Target, a GH16 domain-containing protein from Actinomycetota: MATATIHDDFDGGELDPTSWVDHYLPQWTTPERSAARYDWPSDGIRLRIDADQPGWREADGPMRVSNLQTGTFSGPADSTRGTHRHRLDGLRVVTPQPTRRLWTPTAGEVTVRVSASADPTVMVGIWLVGFEASGPEDSGELCIAELFGDKVGASTSIVRVGIKAHHDPRLVDEIRDIPLAIDATQPHSYGVRWSSDVTEFSVDGVVVMTSGQRVSYEQQLMIDLFEFPSSSVRAPANYPKSARIHSVRATSAT

Starting binder, a nanobody (VHH): EVQLVESGGGLVQAGGSLGLSCSASGLDFRFYVMGWYRQAPGKQREFVARINVVGETDYADTVKGRFTISRDNAKNTVYLQMNSLKPEDTAVYYCSSDLGERLEYWGQGTLVTVSS

The predicted pose of the binder on its target:
Amino acid sequence: MATATIHDDFDGGELDPTSWVDHYLPQWTTPERSAARYDWPSDGIRLRIDADQPGWREADGPMRVSNLQTGTFSGPADSTRGTHRHRLDGLRVVTPQPTRRLWTPTAGEVTVRVSASADPTVMVGIWLVGFEASGPEDSGELCIAELFGDKVGASTSIVRVGIKAHHDPRLVDEIRDIPLAIDATQPHSYGVRWSSDVTEFSVDGVVVMTSGQRVSYEQQLMIDLFEFPSSSVRAPANYPKSARIHSVRATSAT
Amino acid sequence: EVQLVESGGGLVQAGGSLGLSCSASGLDFRFYVMGWYRQAPGKQREFVARINVVGETDYADTVKGRFTISRDNAKNTVYLQMNSLKPEDTAVYYCSSDLGERLEYWGQGTLVTVSS
Repeated sequence: MATATIHDDFDGGELDPTSWVDHYLPQWTTPERSAARYDWPSDGIRLRIDADQPGWREADGPMRVSNLQTGTFSGPADSTRGTHRHRLDGLRVVTPQPTRRLWTPTAGEVTVRVSASADPTVMVGIWLVGFEASGPEDSGELCIAELFGDKVGASTSIVRVGIKAHHDPRLVDEIRDIPLAIDATQPHSYGVRWSSDVTEFSVDGVVVMTSGQRVSYEQQLMIDLFEFPSSSVRAPANYPKSARIHSVRATSAT
Repeated sequence: EVQLVESGGGLVQAGGSLGLSCSASGLDFRFYVMGWYRQAPGKQREFVARINVVGETDYADTVKGRFTISRDNAKNTVYLQMNSLKPEDTAVYYCSSDLGERLEYWGQGTLVTVSS
């Protein structure tokens, strides 16, 4: 049964299984490749990329991800149905997932307090993605924040926000790279409120973008740390790479 | 820094052919999904073709059978062979690269004009 709220400070030393799946889109790959790495500092949960962590999928090269998400959905093995099928020609189900609606509302509000990384090879993502259980066109994304390590700094950080249509023909891409006078490696709050009328994206409680586009289907929350491959040598001394999630506040309007 | 530079655009008669190329620098080309998009005047940028790191390809329905994407990892170059060109293929063609659909780079574009 789906919960109406998430109020998680990550202070119990263990992940709440009624709110979180600790894999990145596990249906599209193997369990070991989708599994998140994380630990428990005093100020929340630290997502990690470890030196020995496998890449998410071979077809995507050595990209690695540690992710928390609020649901799962897929069809049977070798089918093409599943949440966030972002590559129509390359994603087939490897590890079938039961339908789990831990928090998948059609409208509501999310605020995530995060300390991002300035490592130029990583990105912190905070997204609501279409759950797609009712159909593959229900794929639109509310990008609450994408924080690229080479775009964050002590004086100014670029926060990417907005709407990605993916395969929803009712939406158009509406993505903004917003320069803000913040140090995104320190704790800041990134949020969205969305309804049938309006979508508002905020940083530290200040609205930074508003859209009239309407996402009216189930969304799941995803919070992740990506590492992208680079020409740099992957020396063990550069690991772990990490970001901190300090808290999540999520409420359903339905 | 990362640069994608398209070439091969120009004026061509309907029914003709044209080959585009895109040279990449400042990235490890082997790891990137490469693609082509196009934007006609007054229209949104639209997907044309994509080739992933293992060589699998995807095409927009409007170009399938007429266009072929390929890559040469040794030359850090992606190609778009366009055959049976129509006036509606007239657009600025952009090379793209991405990792995980989250880290994207774009070229400046090359103009293709197909005359009737």

The site on the target includes a helical stretch (E58 to D60), strand residues such as W127, E141, E146, F148 and K164, and loops around P62, R87 and F228. Residues are numbered sequentially along each chain, not by an antibody scheme. All structures and binding outcomes here are model predictions, not laboratory measurements. Each variant is built on, and compared with, the best design so far, called the incumbent.

## Variant 1: N52E

Problem: Binder N52, in CDR2, only grazes target A59. Does N52E enhance predicted affinity over the starting design?

Solution: No, predicted affinity is greatly diminished, and the model cannot place the binder with confidence. The target carries acidic E58, D60 and D89 in this region, so an added negative charge may be repelled.

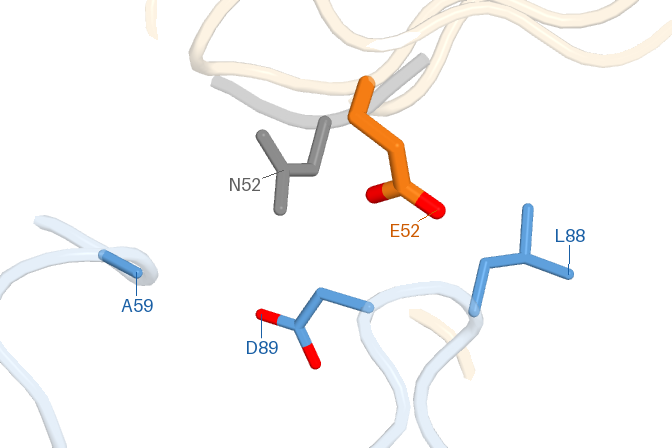
N52E near target A59, L88 and D89, with the old side chain gray, the new one orange and target residues blue. Here and below, any dashes link polar atoms that lie close in one sampled model; a bond that most other predictions lack is treated as absent in the text.

## Variant 2: N52D

Problem: N52D changes the same light contact with target A59, keeping nearly the shape of asparagine. Does it weaken predicted binding?

Solution: Yes, it does, though less than N52E, and again no reliable pose emerges. Since both acids fare poorly despite their different lengths, charge is the likelier cause.

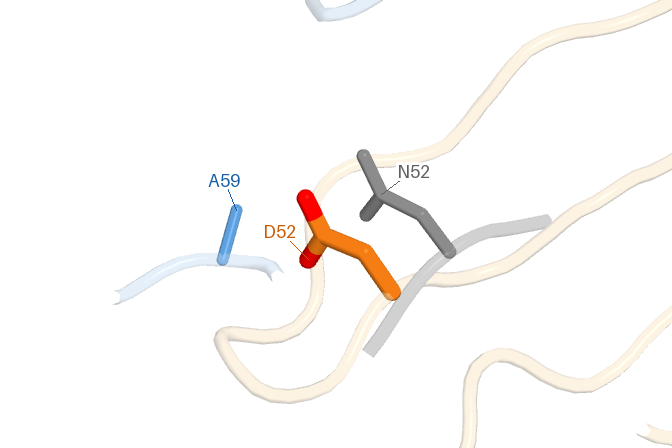
N52D beside target A59.

## Variant 3: D98M

Problem: Binder D98, in CDR3, forms a salt bridge with target R87. After D98M, is the binder predicted to attach better?

Solution: No, about as before, so the incumbent stays. M98 finds no lasting contact, while binder N52 now rests against target D89. The salt bridge appears dispensable, or its loss is offset elsewhere.

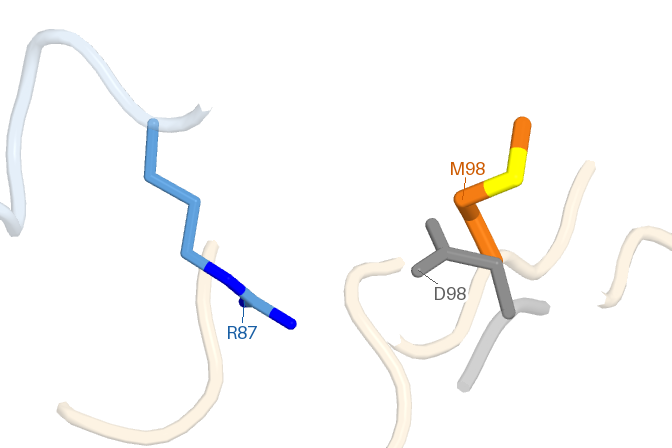
D98M beside target R87.

## Variant 4: R102L+L103Q

Problem: In CDR3, binder R102 forms salt bridges with target E141 and E146, hydrogen-bonds to H84, and packs against M123, W127 and F228, close to the like-charged K164. Binder L103 lies against target F148 and F228. Is it true that R102L+L103Q would impair predicted recognition?

Solution: True, predicted recognition is severely impaired, with no dependable pose. Leucine cannot form salt bridges, and polar glutamine may suit the aromatic rings poorly, but this pair cannot show which change matters.

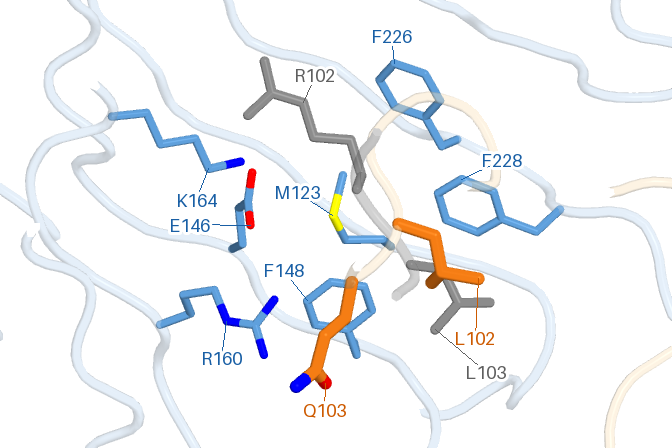
R102L+L103Q among target M123, E146, F148, R160, K164, F226 and F228.

## Variant 5: R102P

Problem: R102P alone replaces the binder arginine that reaches target H84, E141, E146 and the nearby aromatic rings. Does it enhance predicted affinity?

Solution: No, predicted affinity is sharply diminished, and the binder's placement becomes uncertain. Proline gives up both reach and charge, and its ring restricts the backbone, which may distort CDR3.

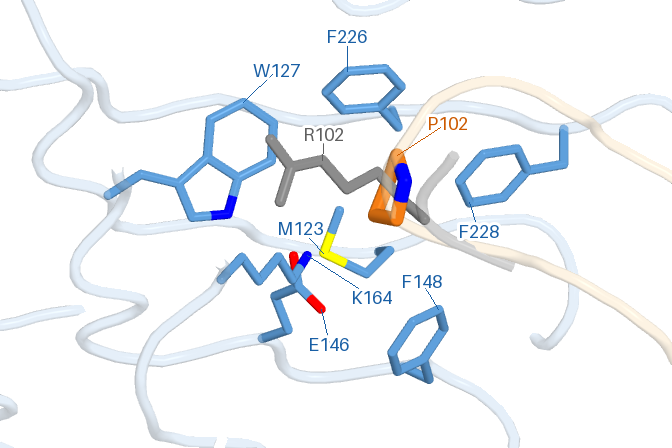
R102P among target M123, W127, E146, F148, K164, F226 and F228.

## Variant 6: G100Y

Problem: Binder G100, in CDR3, just brushes target M63 and R87. Does G100Y weaken predicted binding?

Solution: No, predicted binding looks unaffected, and glycine is kept. Y100 hydrogen-bonds to target D60 and packs against D60, M63, H86 and L88, while the backbone of binder E101 gains a hydrogen bond to target K164. The cost of accommodating a ring may cancel these gains.

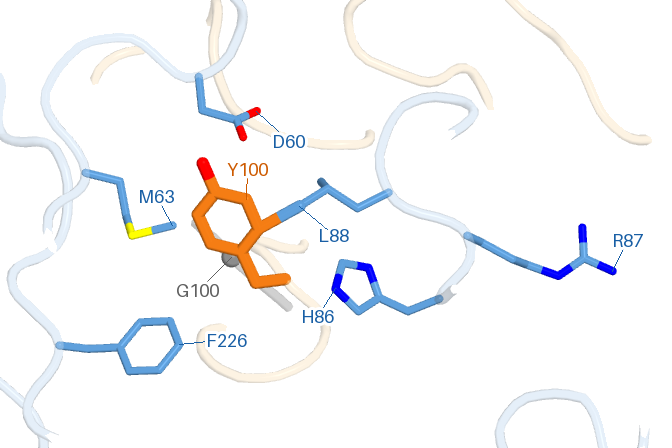
G100Y among target D60, M63, H86, R87, L88 and F226.

## Variant 7: D58F+E101G

Problem: Binder D58, in CDR2, presses against target D89, bringing two negative charges together. Binder E101, in CDR3, rests on target H86. After D58F+E101G, is the binder predicted to attach better?

Solution: Yes, it attaches better in the model, and this variant becomes the incumbent. F58 packs on target D89 and G90, while G101 only skims target R87. The ring plausibly replaces repulsion with packing, and glycine may let CDR3 relax, but neither mutation can be credited alone.

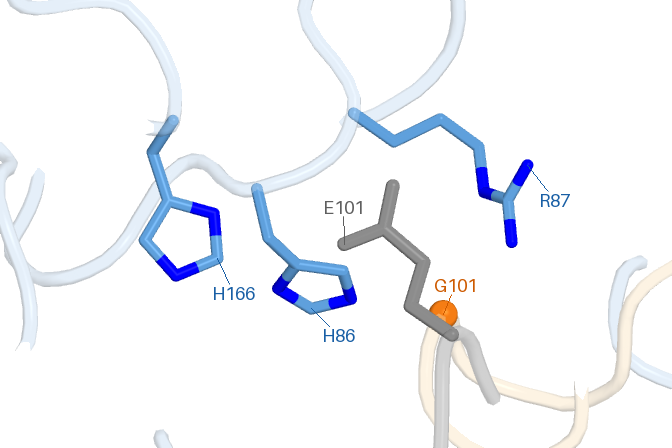
The E101G mutation near target H86, R87 and H166.

## Variant 8: G55D

Problem: Binder G55, in CDR2, has no persistent contact with the target. Would G55D impair predicted recognition?

Solution: No, predicted recognition stays steady, and the mutation is not kept. D55 also stays clear of the target, which may explain why an acid is tolerated here, unlike at position 52. Binder L103 regains a contact with target F148 that the incumbent lacks.

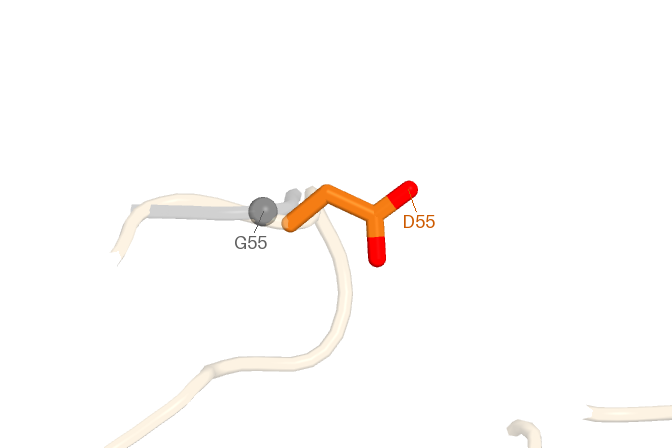
G55D, with no target residue close enough to draw.

## Variant 9: F31M+L103S

Problem: Binder F31, in CDR1, packs against target P62 and P229, and binder L103 against target F228. Does F31M+L103S enhance predicted affinity?

Solution: No, predicted affinity is diminished, although M31 and S103 touch the same partners. Methionine lacks a flat ring to lay against prolines, and serine offers little nonpolar surface, so either or both may pack less well.

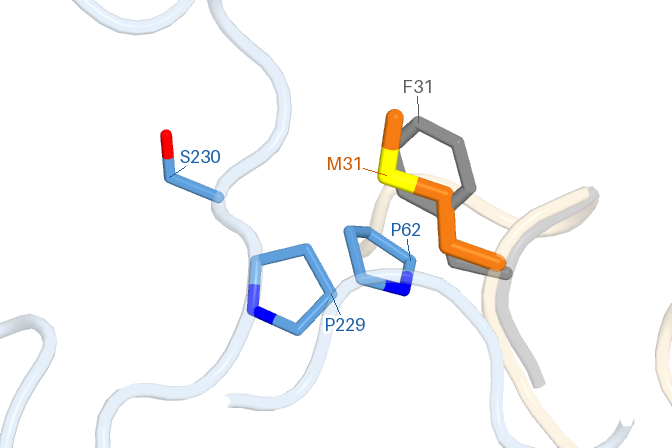
The F31M mutation near target P62, P229 and S230.

## Variant 10: N52M+R102N

Problem: In the incumbent, binder N52 packs on target A59. Binder R102 retains its bonds to target H84, E141 and E146 and lies against W127, F226 and F228. Does N52M+R102N weaken predicted binding?

Solution: Yes, it does. M52 touches target A59 and R87, and binder L103 picks up target F148, but N102 keeps only target F228. A short polar residue may fill that aromatic pocket poorly, though M52 could share the blame.

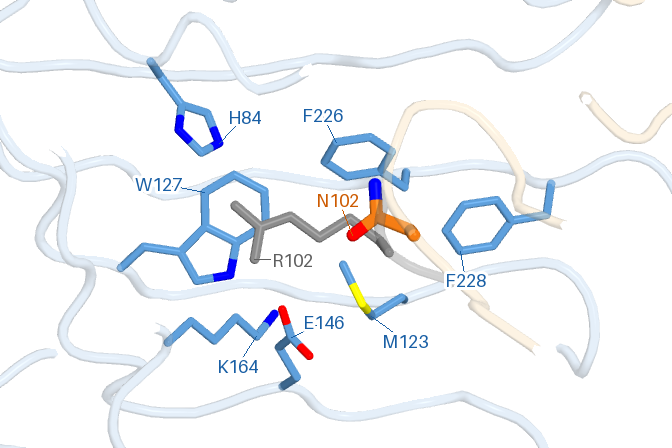
The R102N mutation among target H84, M123, W127, E146, K164, F226 and F228.

## Variant 11: R102L

Problem: R102L now comes alone, replacing the binder arginine that pairs with target E141 and E146 and sits near K164. Is the binder predicted to attach better?

Solution: No, about as before, so arginine stays. L102 packs on target F226 and F228 without any salt bridge. Binder L103 gains target F148, and binder V33 loses target R87. Nonpolar packing and relief from K164 repulsion may offset the lost bonds. This casts suspicion on L103Q in variant 4, although that variant also lacked D58F+E101G.

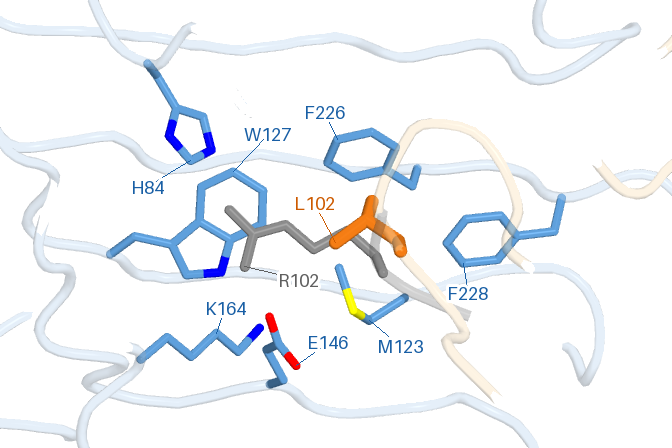
R102L among target H84, M123, W127, E146, K164, F226 and F228.

## Variant 12: R30E

Problem: Binder R30, in CDR1, makes no lasting contact with the target. Is it true that R30E would impair predicted recognition?

Solution: Not true; predicted recognition improves, and R30E joins the incumbent. E30 also stays off the target, but binder D28 now hydrogen-bonds to the side chain and backbone of target S231, while binder L99 loses target P229. The benefit seems indirect, perhaps because the charge reversal repositions D28.

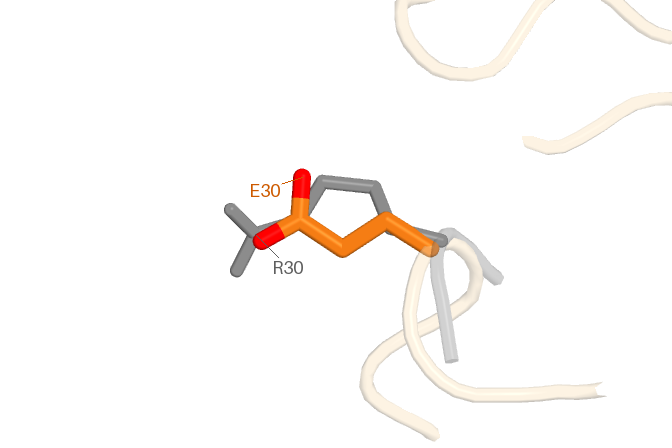
R30E, with no target residue close enough to draw.

## Variant 13: Y32S

Problem: Binder Y32, also in CDR1, has no regular partner on the target. Does Y32S enhance predicted affinity?

Solution: No, predicted affinity is greatly diminished. S32 makes no steady contact either, yet binder D28 loses a hydrogen bond to target S231, binder V33 leaves target R87, and binder R102 loses its bond to target H84. Such scattered losses suggest that the tyrosine braces the binding loops.

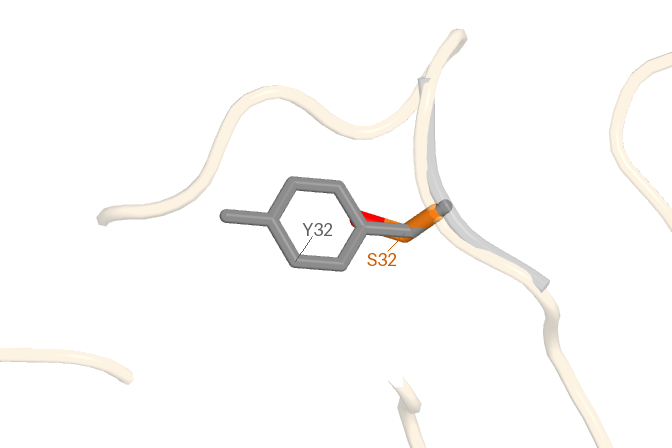
Y32S, with no target residue close enough to draw.

## Variant 14: F31A

Problem: Binder F31 now lies against target P62, P229 and S230. Does F31A weaken predicted binding?

Solution: Yes, it does. A31 still touches both prolines but not S230, and binder D28 loses both hydrogen bonds to target S231. New packing of binder V53 on target D60 and binder L99 on target P229 does not compensate. The ring probably helps seat CDR1, consistent with variant 9.

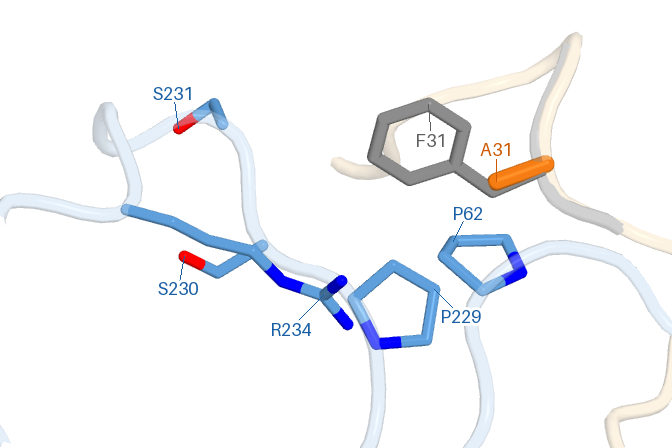
F31A near target P62, P229, S230, S231 and R234.

## Variant 15: G100W

Problem: Binder G100 makes glancing contact with target M63, H86 and R87. After G100W, is the binder predicted to attach better?

Solution: No, it attaches far less well in the model. W100 packs on target W56, D60, M63 and H86, and the backbone of binder G101 bonds to target K164, but binder R102 loses target F226. Tryptophan may crowd CDR3 where the smaller tyrosine was tolerated, albeit in an earlier design. The contacts alone do not explain so large a drop.

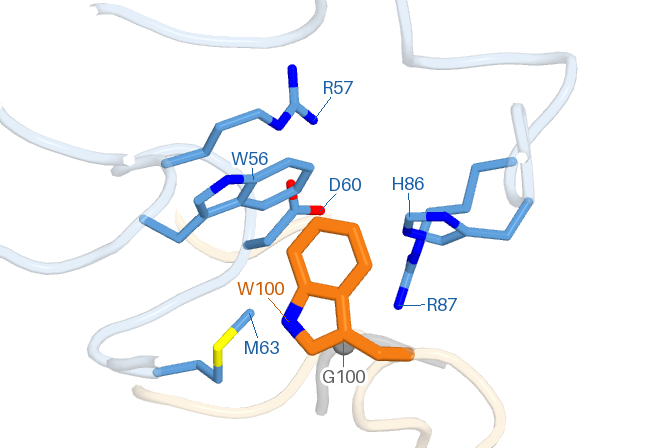
G100W among target W56, R57, D60, M63, H86 and R87.

## Variant 16: F58L

Problem: Binder F58 covers target D89 and G90. Would F58L impair predicted recognition?

Solution: Yes, predicted recognition is badly impaired. L58 keeps target D89 but loses G90, while binder V53 gains target D60. Leucine is also uncharged, so avoiding repulsion appears insufficient. A flat ring probably fits better against the backbone exposed at a glycine.

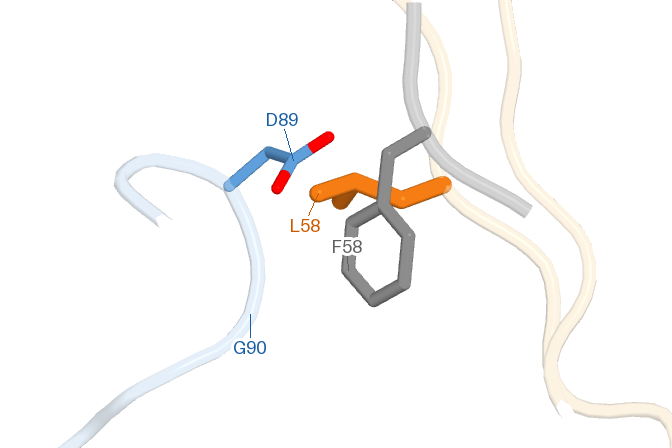
F58L beside target D89 and G90.

## Variant 17: V54L

Problem: Binder V54, in CDR2, packs against target E58 and A59. Does V54L enhance predicted affinity?

Solution: Yes, predicted affinity is enhanced, and V54L is carried forward. L54 keeps the same partners, while binder V33 gains target D60, binder L99 gains target G61 and M63, and binder F31 loses target S230. The longer side chain may settle the binder more snugly along this stretch.

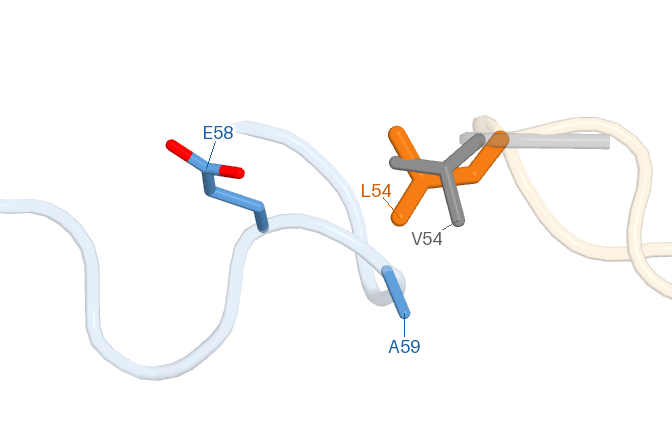
V54L beside target E58 and A59.

## The resulting design

The best design overall is variant 17, carrying R30E+V54L+D58F+E101G. Its predicted binding is far better than that of the starting design, and its interface is modelled with confidence.

Final binder: EVQLVESGGGLVQAGGSLGLSCSASGLDFEFYVMGWYRQAPGKQREFVARINVLGETFYADTVKGRFTISRDNAKNTVYLQMNSLKPEDTAVYYCSSDLGGRLEYWGQGTLVTVSS

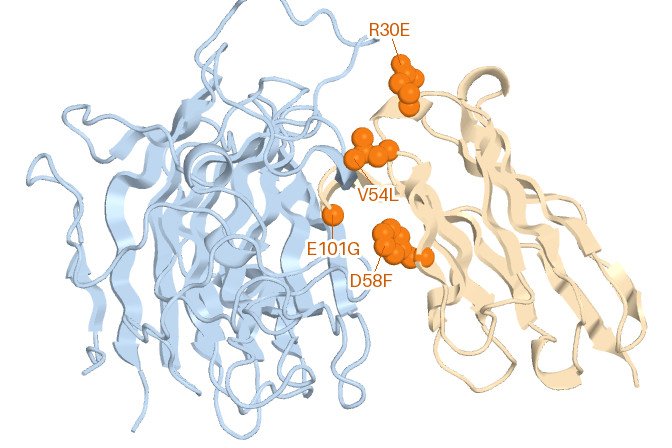
The whole final complex, with the target pale blue, the binder pale orange and side chains that differ from the start as orange spheres.

## What the target wants

In CDR1, the predictions favor a phenylalanine at binder position 31 against target P62 and P229, with binder D28 hydrogen-bonded to target S231. They also favor glutamate over arginine at 30 and tyrosine over serine at 32, although neither position touches the target steadily.

In CDR2, they favor neutral side chains along target E58 to G61: binder N52, V53 and L54, with V53 making a backbone hydrogen bond to target A59. Binder position 58 does best with a flat aromatic ring over target D89 and G90, beside a salt bridge from binder R50 to D89.

In CDR3, binder L99, R102 and L103 gather around target F228. Position 102 accepts either arginine, which reaches target E141 and E146, or leucine, which relies on packing. Leucine is the safer choice at 103, though it was only changed in pairs. Glycines suffice at 100 and 101, and the salt bridge from binder D98 to target R87 appears optional.

The predictions argue against acids at binder position 52, small residues at 31 or 32, leucine at 58, tryptophan at 100 and proline at 102. Extra contacts alone do not promise stronger predicted binding, and residues that seem to hold the loops in shape deserve as much care as those touching the target.